# Tuning a minibinder against sheep interleukin-4

Our target was sheep interleukin-4: HKCDITLEEIIKTLNILTSRKNSCMELPVADVFAAPKNATEKETFCRAGIELRRIYRSHMCLNKFLGGLDRNLSSLASKTCSVNEAKTSTSTLRDLLERLKTIMREKYSKC

The starting binder had 87 residues: SVEFTEEELEQMEEFVEYAARRLGLSPRQTRRFRAIVRLAQMEDAGEDEDEDAREAAEEGASFEEFGLSEEDANRLKRRFNRARARR

The site centred on a target loop carrying His59 and Met60, followed by a helix presenting Lys64, Phe65 and Arg71. The binder gathered Phe15, Val37 and Phe63 around that methionine, while its Glu3, Glu8 and Glu43 formed salt bridges with target Lys64, Arg71 and Arg20, respectively. Nothing here was measured: structures and binding effects alike were computational predictions.

Each design was made by mutating the best binder so far, the parent sequence, and was compared with it.

## Design 1

We began with Glu3→Ala + Lys77→Arg, and the modelled interaction got much weaker. Alanine removed the charge that had paired with target Lys64, while arginine replaced a lysine hydrogen-bonded to the target backbone at Tyr56 and His59. The binder could not be placed reliably, leaving the cause unresolved.

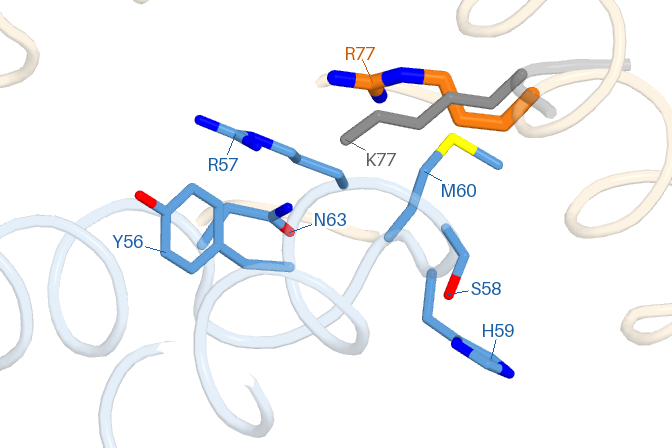
Lys77→Arg, with the old side chain in gray, the new in orange, and target residues including Tyr56, His59 and Met60 in blue. Dashes in these pictures mark polar contacts in a single prediction; only those that persist from model to model count as bonds in the text.

## Design 2

Phe4→Asn + Glu43→Asp was predicted to be strongly deleterious. Phe4 had rested against target Lys64, and Glu43 had paired with target Arg20. Losing the ring or shortening the acid might have mattered, but the new complex was too uncertain to interpret.

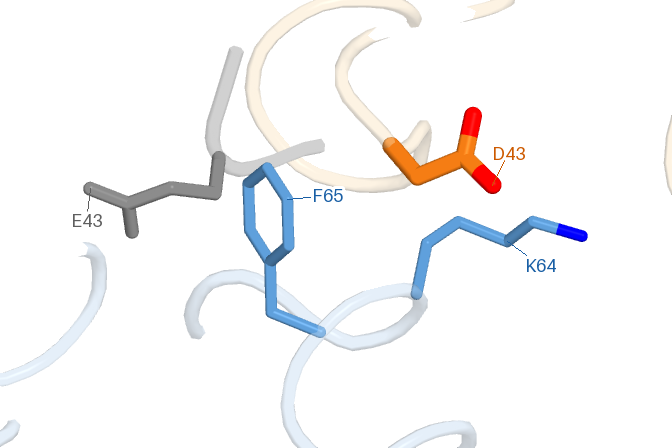
Glu43→Asp, with the old binder laid onto the new pose, near target Lys64 and Phe65.

## Design 3

With Gln41→Met + Ala83→Glu, the modelled interaction got stronger, giving a new parent sequence. Methionine kept glutamine's contacts with target Met60 and Asn63 and its backbone hydrogen bonds to Asn63 and Lys64. Position 83 made no lasting contact either way. A nonpolar neighbour plausibly suited target Met60 better, although the mutations were not separated.

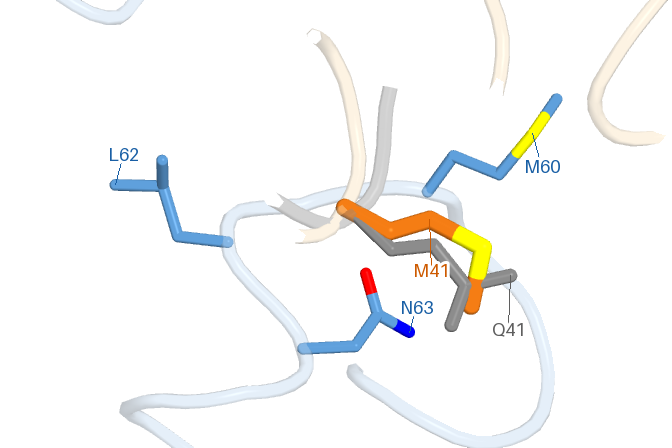
Gln41→Met beside target Met60, Leu62 and Asn63.

## Design 4

Arg78→Leu was predicted to be neutral and was not kept. Leucine still touched target Ser58 but lost arginine's hydrogen bond to its backbone. That bond seemed dispensable, though contacts also shifted around target Arg20.

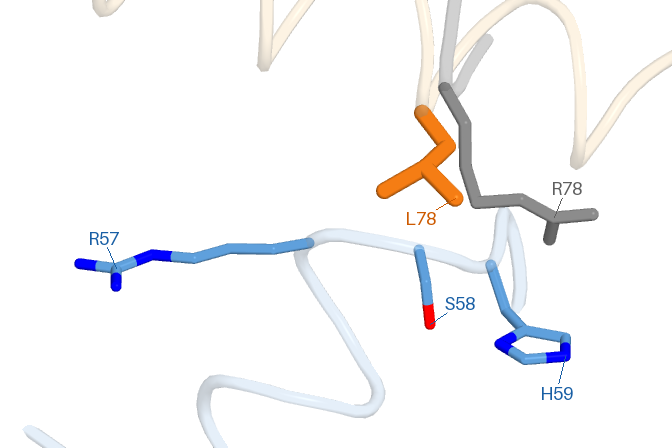
Arg78→Leu beside target Arg57, Ser58 and His59.

## Design 5

Gln11→Glu left the modelled interaction about the same, so the parent sequence stayed. Neither side chain engaged the target steadily from this spot on the first helix, and new contacts elsewhere brought no evident benefit.

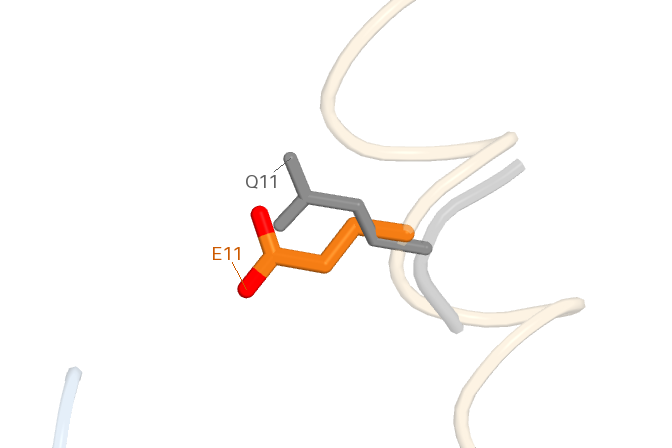
Gln11→Glu, with no target residue near enough to draw.

## Design 6

Ala40→Trp was expected to hurt badly. Alanine had shared a backbone hydrogen bond with target Leu62, and with tryptophan no dependable arrangement emerged. Where two backbones came that close, there was probably no room for a bulky ring.

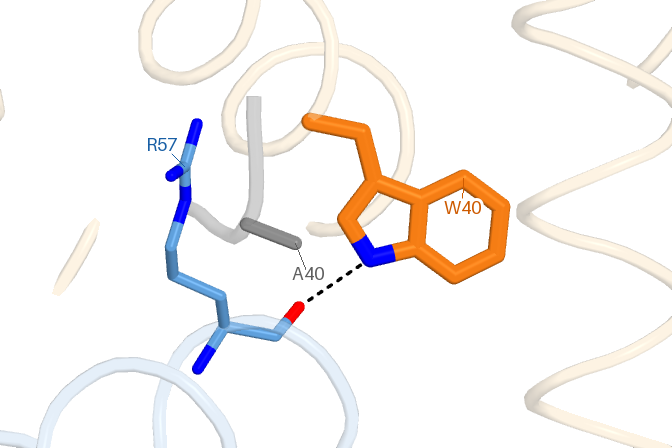
Ala40→Trp, with the old binder superimposed on the new pose, near target Arg57.

## Design 7

Asp44→Gln made little predicted difference and was dropped. This binder loop position went from grazing target Lys64 to grazing target Arg20, suggesting that neither side chain contributed much.

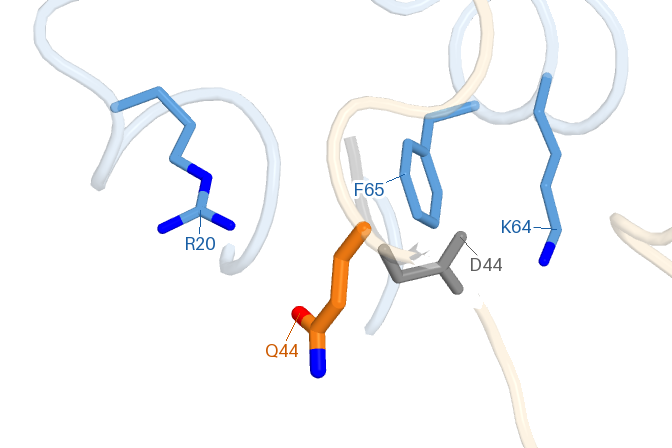
Asp44→Gln with target Arg20, Lys64 and Phe65.

## Design 8

Met42→Glu was predicted to be beneficial and entered the parent sequence. Methionine had only brushed target Lys64 and Phe65, whereas glutamate lay against Lys64 and formed a salt bridge with it. Here a single mutation earned the credit, most likely by matching an acid to a nearby positive charge.

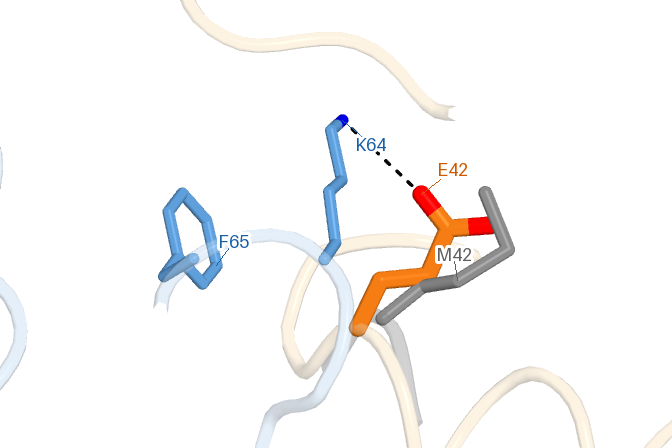
Met42→Glu beside target Lys64 and Phe65.

## Design 9

With Val2→Ile + Lys77→Trp, the modelled interaction got much stronger, and both mutations were carried forward. Isoleucine kept valine's contacts with target Lys64, Phe65 and Gly68, and also reached Thr13. Tryptophan preserved lysine's hydrogen bonds to the target backbone at Tyr56 and Arg57, added one at His59, and covered Ser58 and His59 as well as Met60. Broader packing was a plausible explanation, but this design alone could not divide the credit.

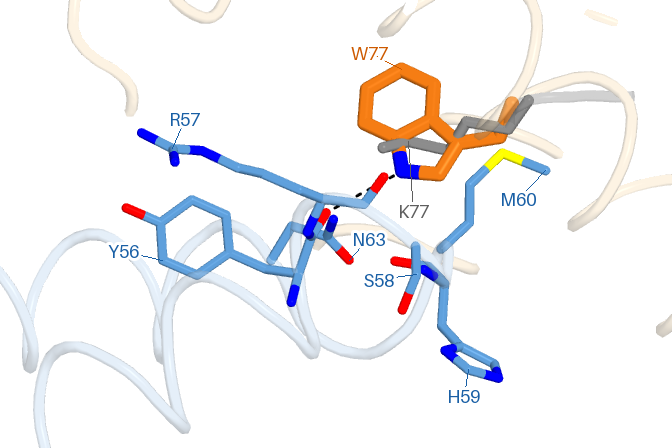
Lys77→Trp beside target Tyr56 through Met60.

## Design 10

Phe63→Gln was expected to hurt and was discarded. The binder's phenylalanine had leaned on target Met60, while glutamine found no steady partner. The methionine apparently benefited from that hydrophobic cover.

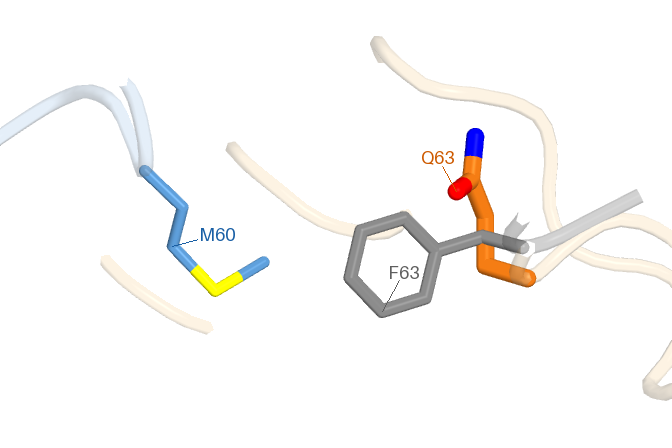
Phe63→Gln with target Met60.

## Design 11

Ile2→Val + Trp77→Tyr came out neutral in the prediction, leaving the parent sequence in place. Valine touched the same residues as isoleucine. Tyrosine lay against target His59 and Met60 without tryptophan's hydrogen bonds, while binder Ala45 and Asp48 gained contacts.

This sequence differed from design 8 only by tyrosine in place of lysine at 77, yet it roughly matched design 9. That pointed to position 77 as the main source of the earlier gain.

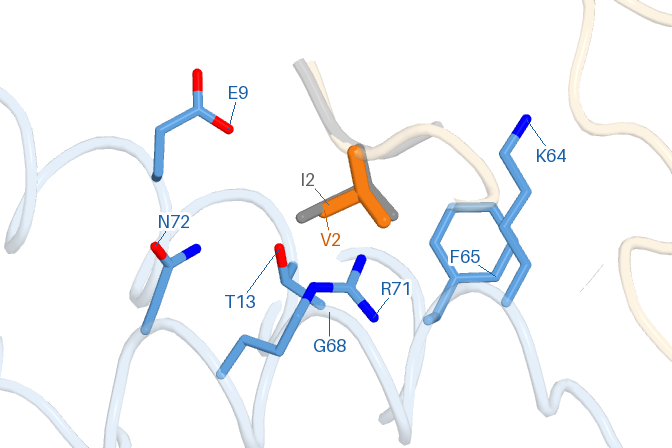
Ile2→Val among target residues including Thr13, Lys64, Phe65 and Gly68.

## Design 12

Glu43→Gly + Trp77→Leu was expected neither to help nor to hurt, and was not adopted. Glycine gave up the salt bridge to target Arg20, but binder Asp44 formed one instead, perhaps compensating. Leucine touched target Arg57 and His59 without hydrogen bonding, again suggesting that tryptophan's bonds were not essential.

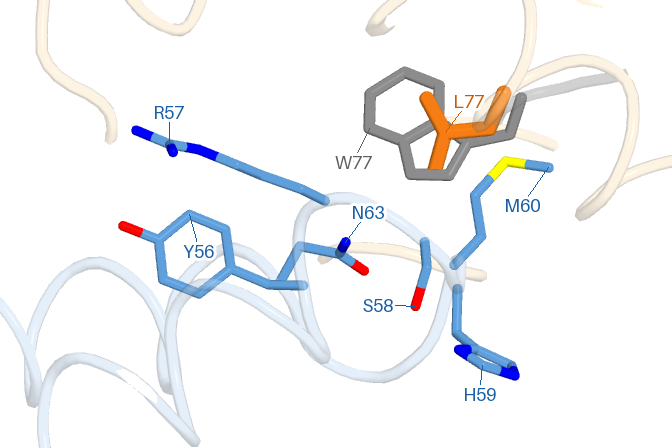
Trp77→Leu near target residues including Arg57, His59 and Met60.

## Design 13

The modelled interaction got weaker with Met41→Gln + Asn74→Thr, so neither was kept. Glutamine added a hydrogen bond to target Asn63, but threonine lost asparagine's bond to the backbone of target Met60, and binder Val37 also lost touch with that methionine. Either mutation could have been responsible.

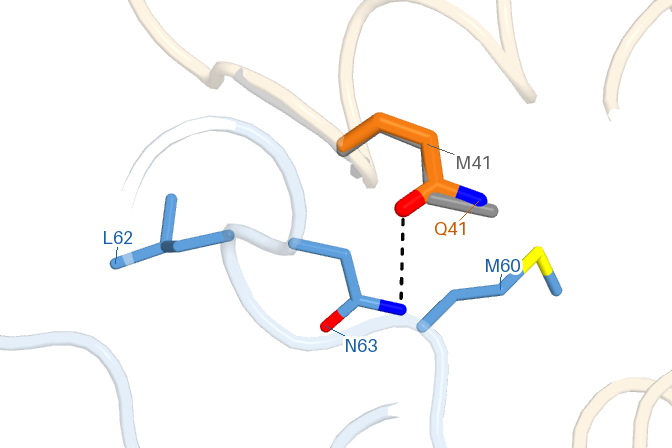
Met41→Gln beside target Met60, Leu62 and Asn63.

## Design 14

Ile2→Ala + Asp48→Val was predicted to be deleterious and was set aside. Alanine still touched target Phe65 and made a backbone hydrogen bond to Lys64, but no longer reached Thr13 or Gly68. Position 48 had no stable contact before or after. Binder Phe15 and Val37 also came away from target Met60, so the cost may have extended beyond the mutated positions.

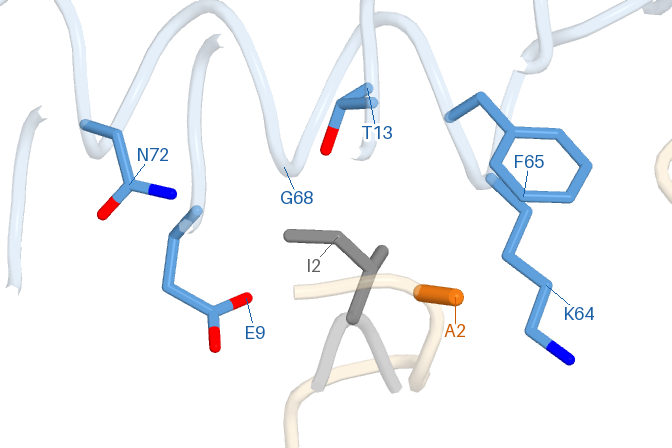
Ile2→Ala near target residues including Thr13, Lys64, Phe65 and Gly68.

## Design 15

Glu8→Trp weakened the modelled interaction, and the parent sequence stood. The salt bridge to target Arg71 gave way to a contact with Lys64. Binder Ile2 lost most of its partners, and binder Glu3 came near the like-charged target Glu9. The ring seemed both to cost a charge pair and to disturb the binder's N-terminal loop.

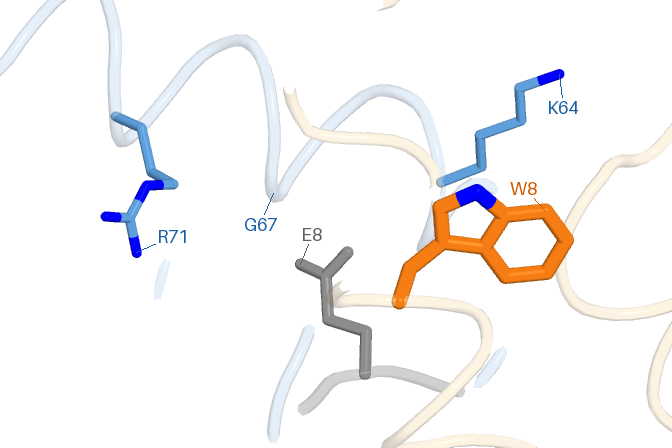
Glu8→Trp with target Lys64, Gly67 and Arg71.

## Design 16

Met41→Gln + Trp77→Tyr was expected to hurt and went no further. Glutamine added hydrogen bonds to target Asn63, tyrosine lost tryptophan's bonds to the target backbone, and binder Ala40 parted from target Met60. Because tyrosine had been tolerated in design 11, suspicion fell on glutamine, whose polar contacts apparently did not make up for losing methionine.

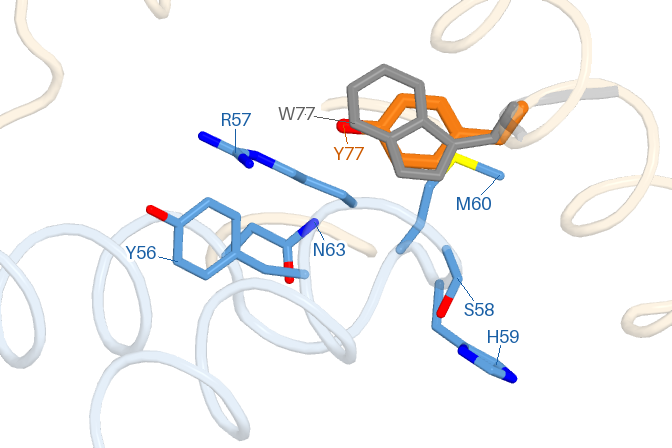
Trp77→Tyr beside target Tyr56 through Met60.

## Design 17

For Glu3→Gly + Trp77→Arg, the prediction was strongly deleterious, and both were rejected. Glycine retained the backbone hydrogen bond to target Arg71, but binder Ile2 lost its hold on target Lys64, Phe65 and Gly68. Arginine bonded to the target backbone without covering Ser58 and His59 as tryptophan had. As in design 1, Arg77 arrived together with the loss of Glu3, so neither could be blamed alone.

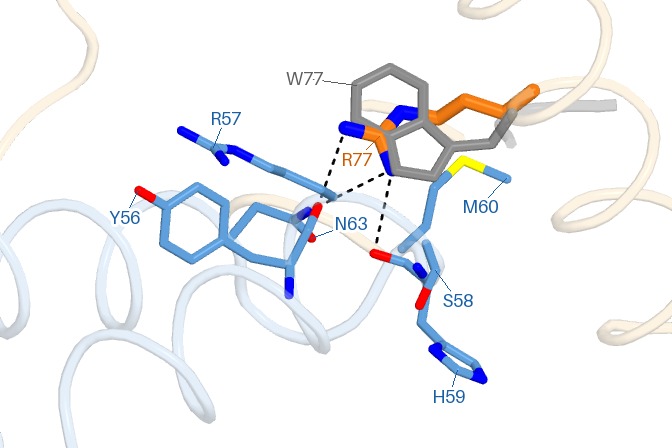
Trp77→Arg near target residues including Tyr56, Ser58 and His59.

## Design 18

With Phe4→Tyr + Trp77→Ile, the modelled interaction got weaker, and the parent sequence was retained. Tyrosine kept phenylalanine's contact with target Lys64. Isoleucine still touched target Ser58, His59 and Met60 but made no hydrogen bonds, and binder Phe63 slipped off Met60. Since tyrosine and leucine at 77 had managed without those bonds, isoleucine's branched shape or the added hydroxyl at position 4 seemed likelier causes.

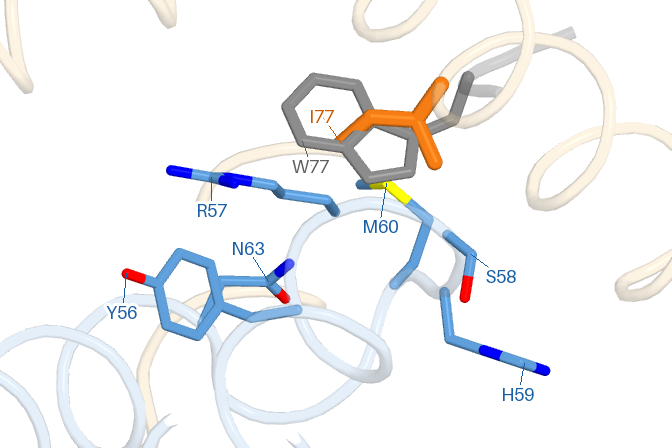
Trp77→Ile near target residues including Ser58, His59 and Met60.

## What the target favored

The best overall was design 9: SIEFTEEELEQMEEFVEYAARRLGLSPRQTRRFRAIVRLAMEEDAGEDEDEDAREAAEEGASFEEFGLSEEDANRLWRRFNRERARR

It carried Val2→Ile + Gln41→Met + Met42→Glu + Lys77→Trp + Ala83→Glu. Its interface was modelled with confidence, and its predicted interaction was much stronger than at the start.

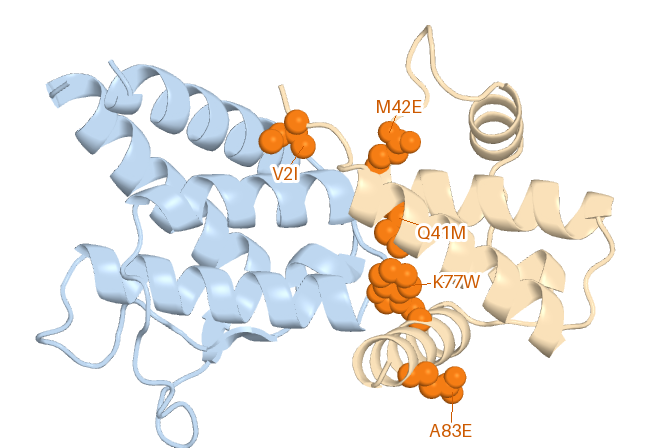
The final complex, with the target in pale blue, the binder in pale orange, and side chains that differ from the start as orange spheres.

So what did this target want? The predictions favored nonpolar company for target Met60, supplied by binder Phe15, Val37, Met41 and Phe63, with a small alanine at position 40 where the backbones met. At binder position 77, they favored a large, uncharged side chain against the target's His59 loop: tryptophan or tyrosine, with leucine tolerated in one pairing.

Around that core, the predictions favored glutamates at binder positions 42 and 8, facing target Lys64 and Arg71, and isoleucine or valine at position 2 against target Phe65. Binder positions 11, 44 and 78 tolerated the one substitution each received.

They argued against tryptophan at binder positions 8 and 40, and against glutamine at 63 and probably 41. Alanine at 2, arginine or isoleucine at 77, and replacements for binder Glu3, Phe4 or Asn74 also warranted caution, although those warnings came only from paired mutations.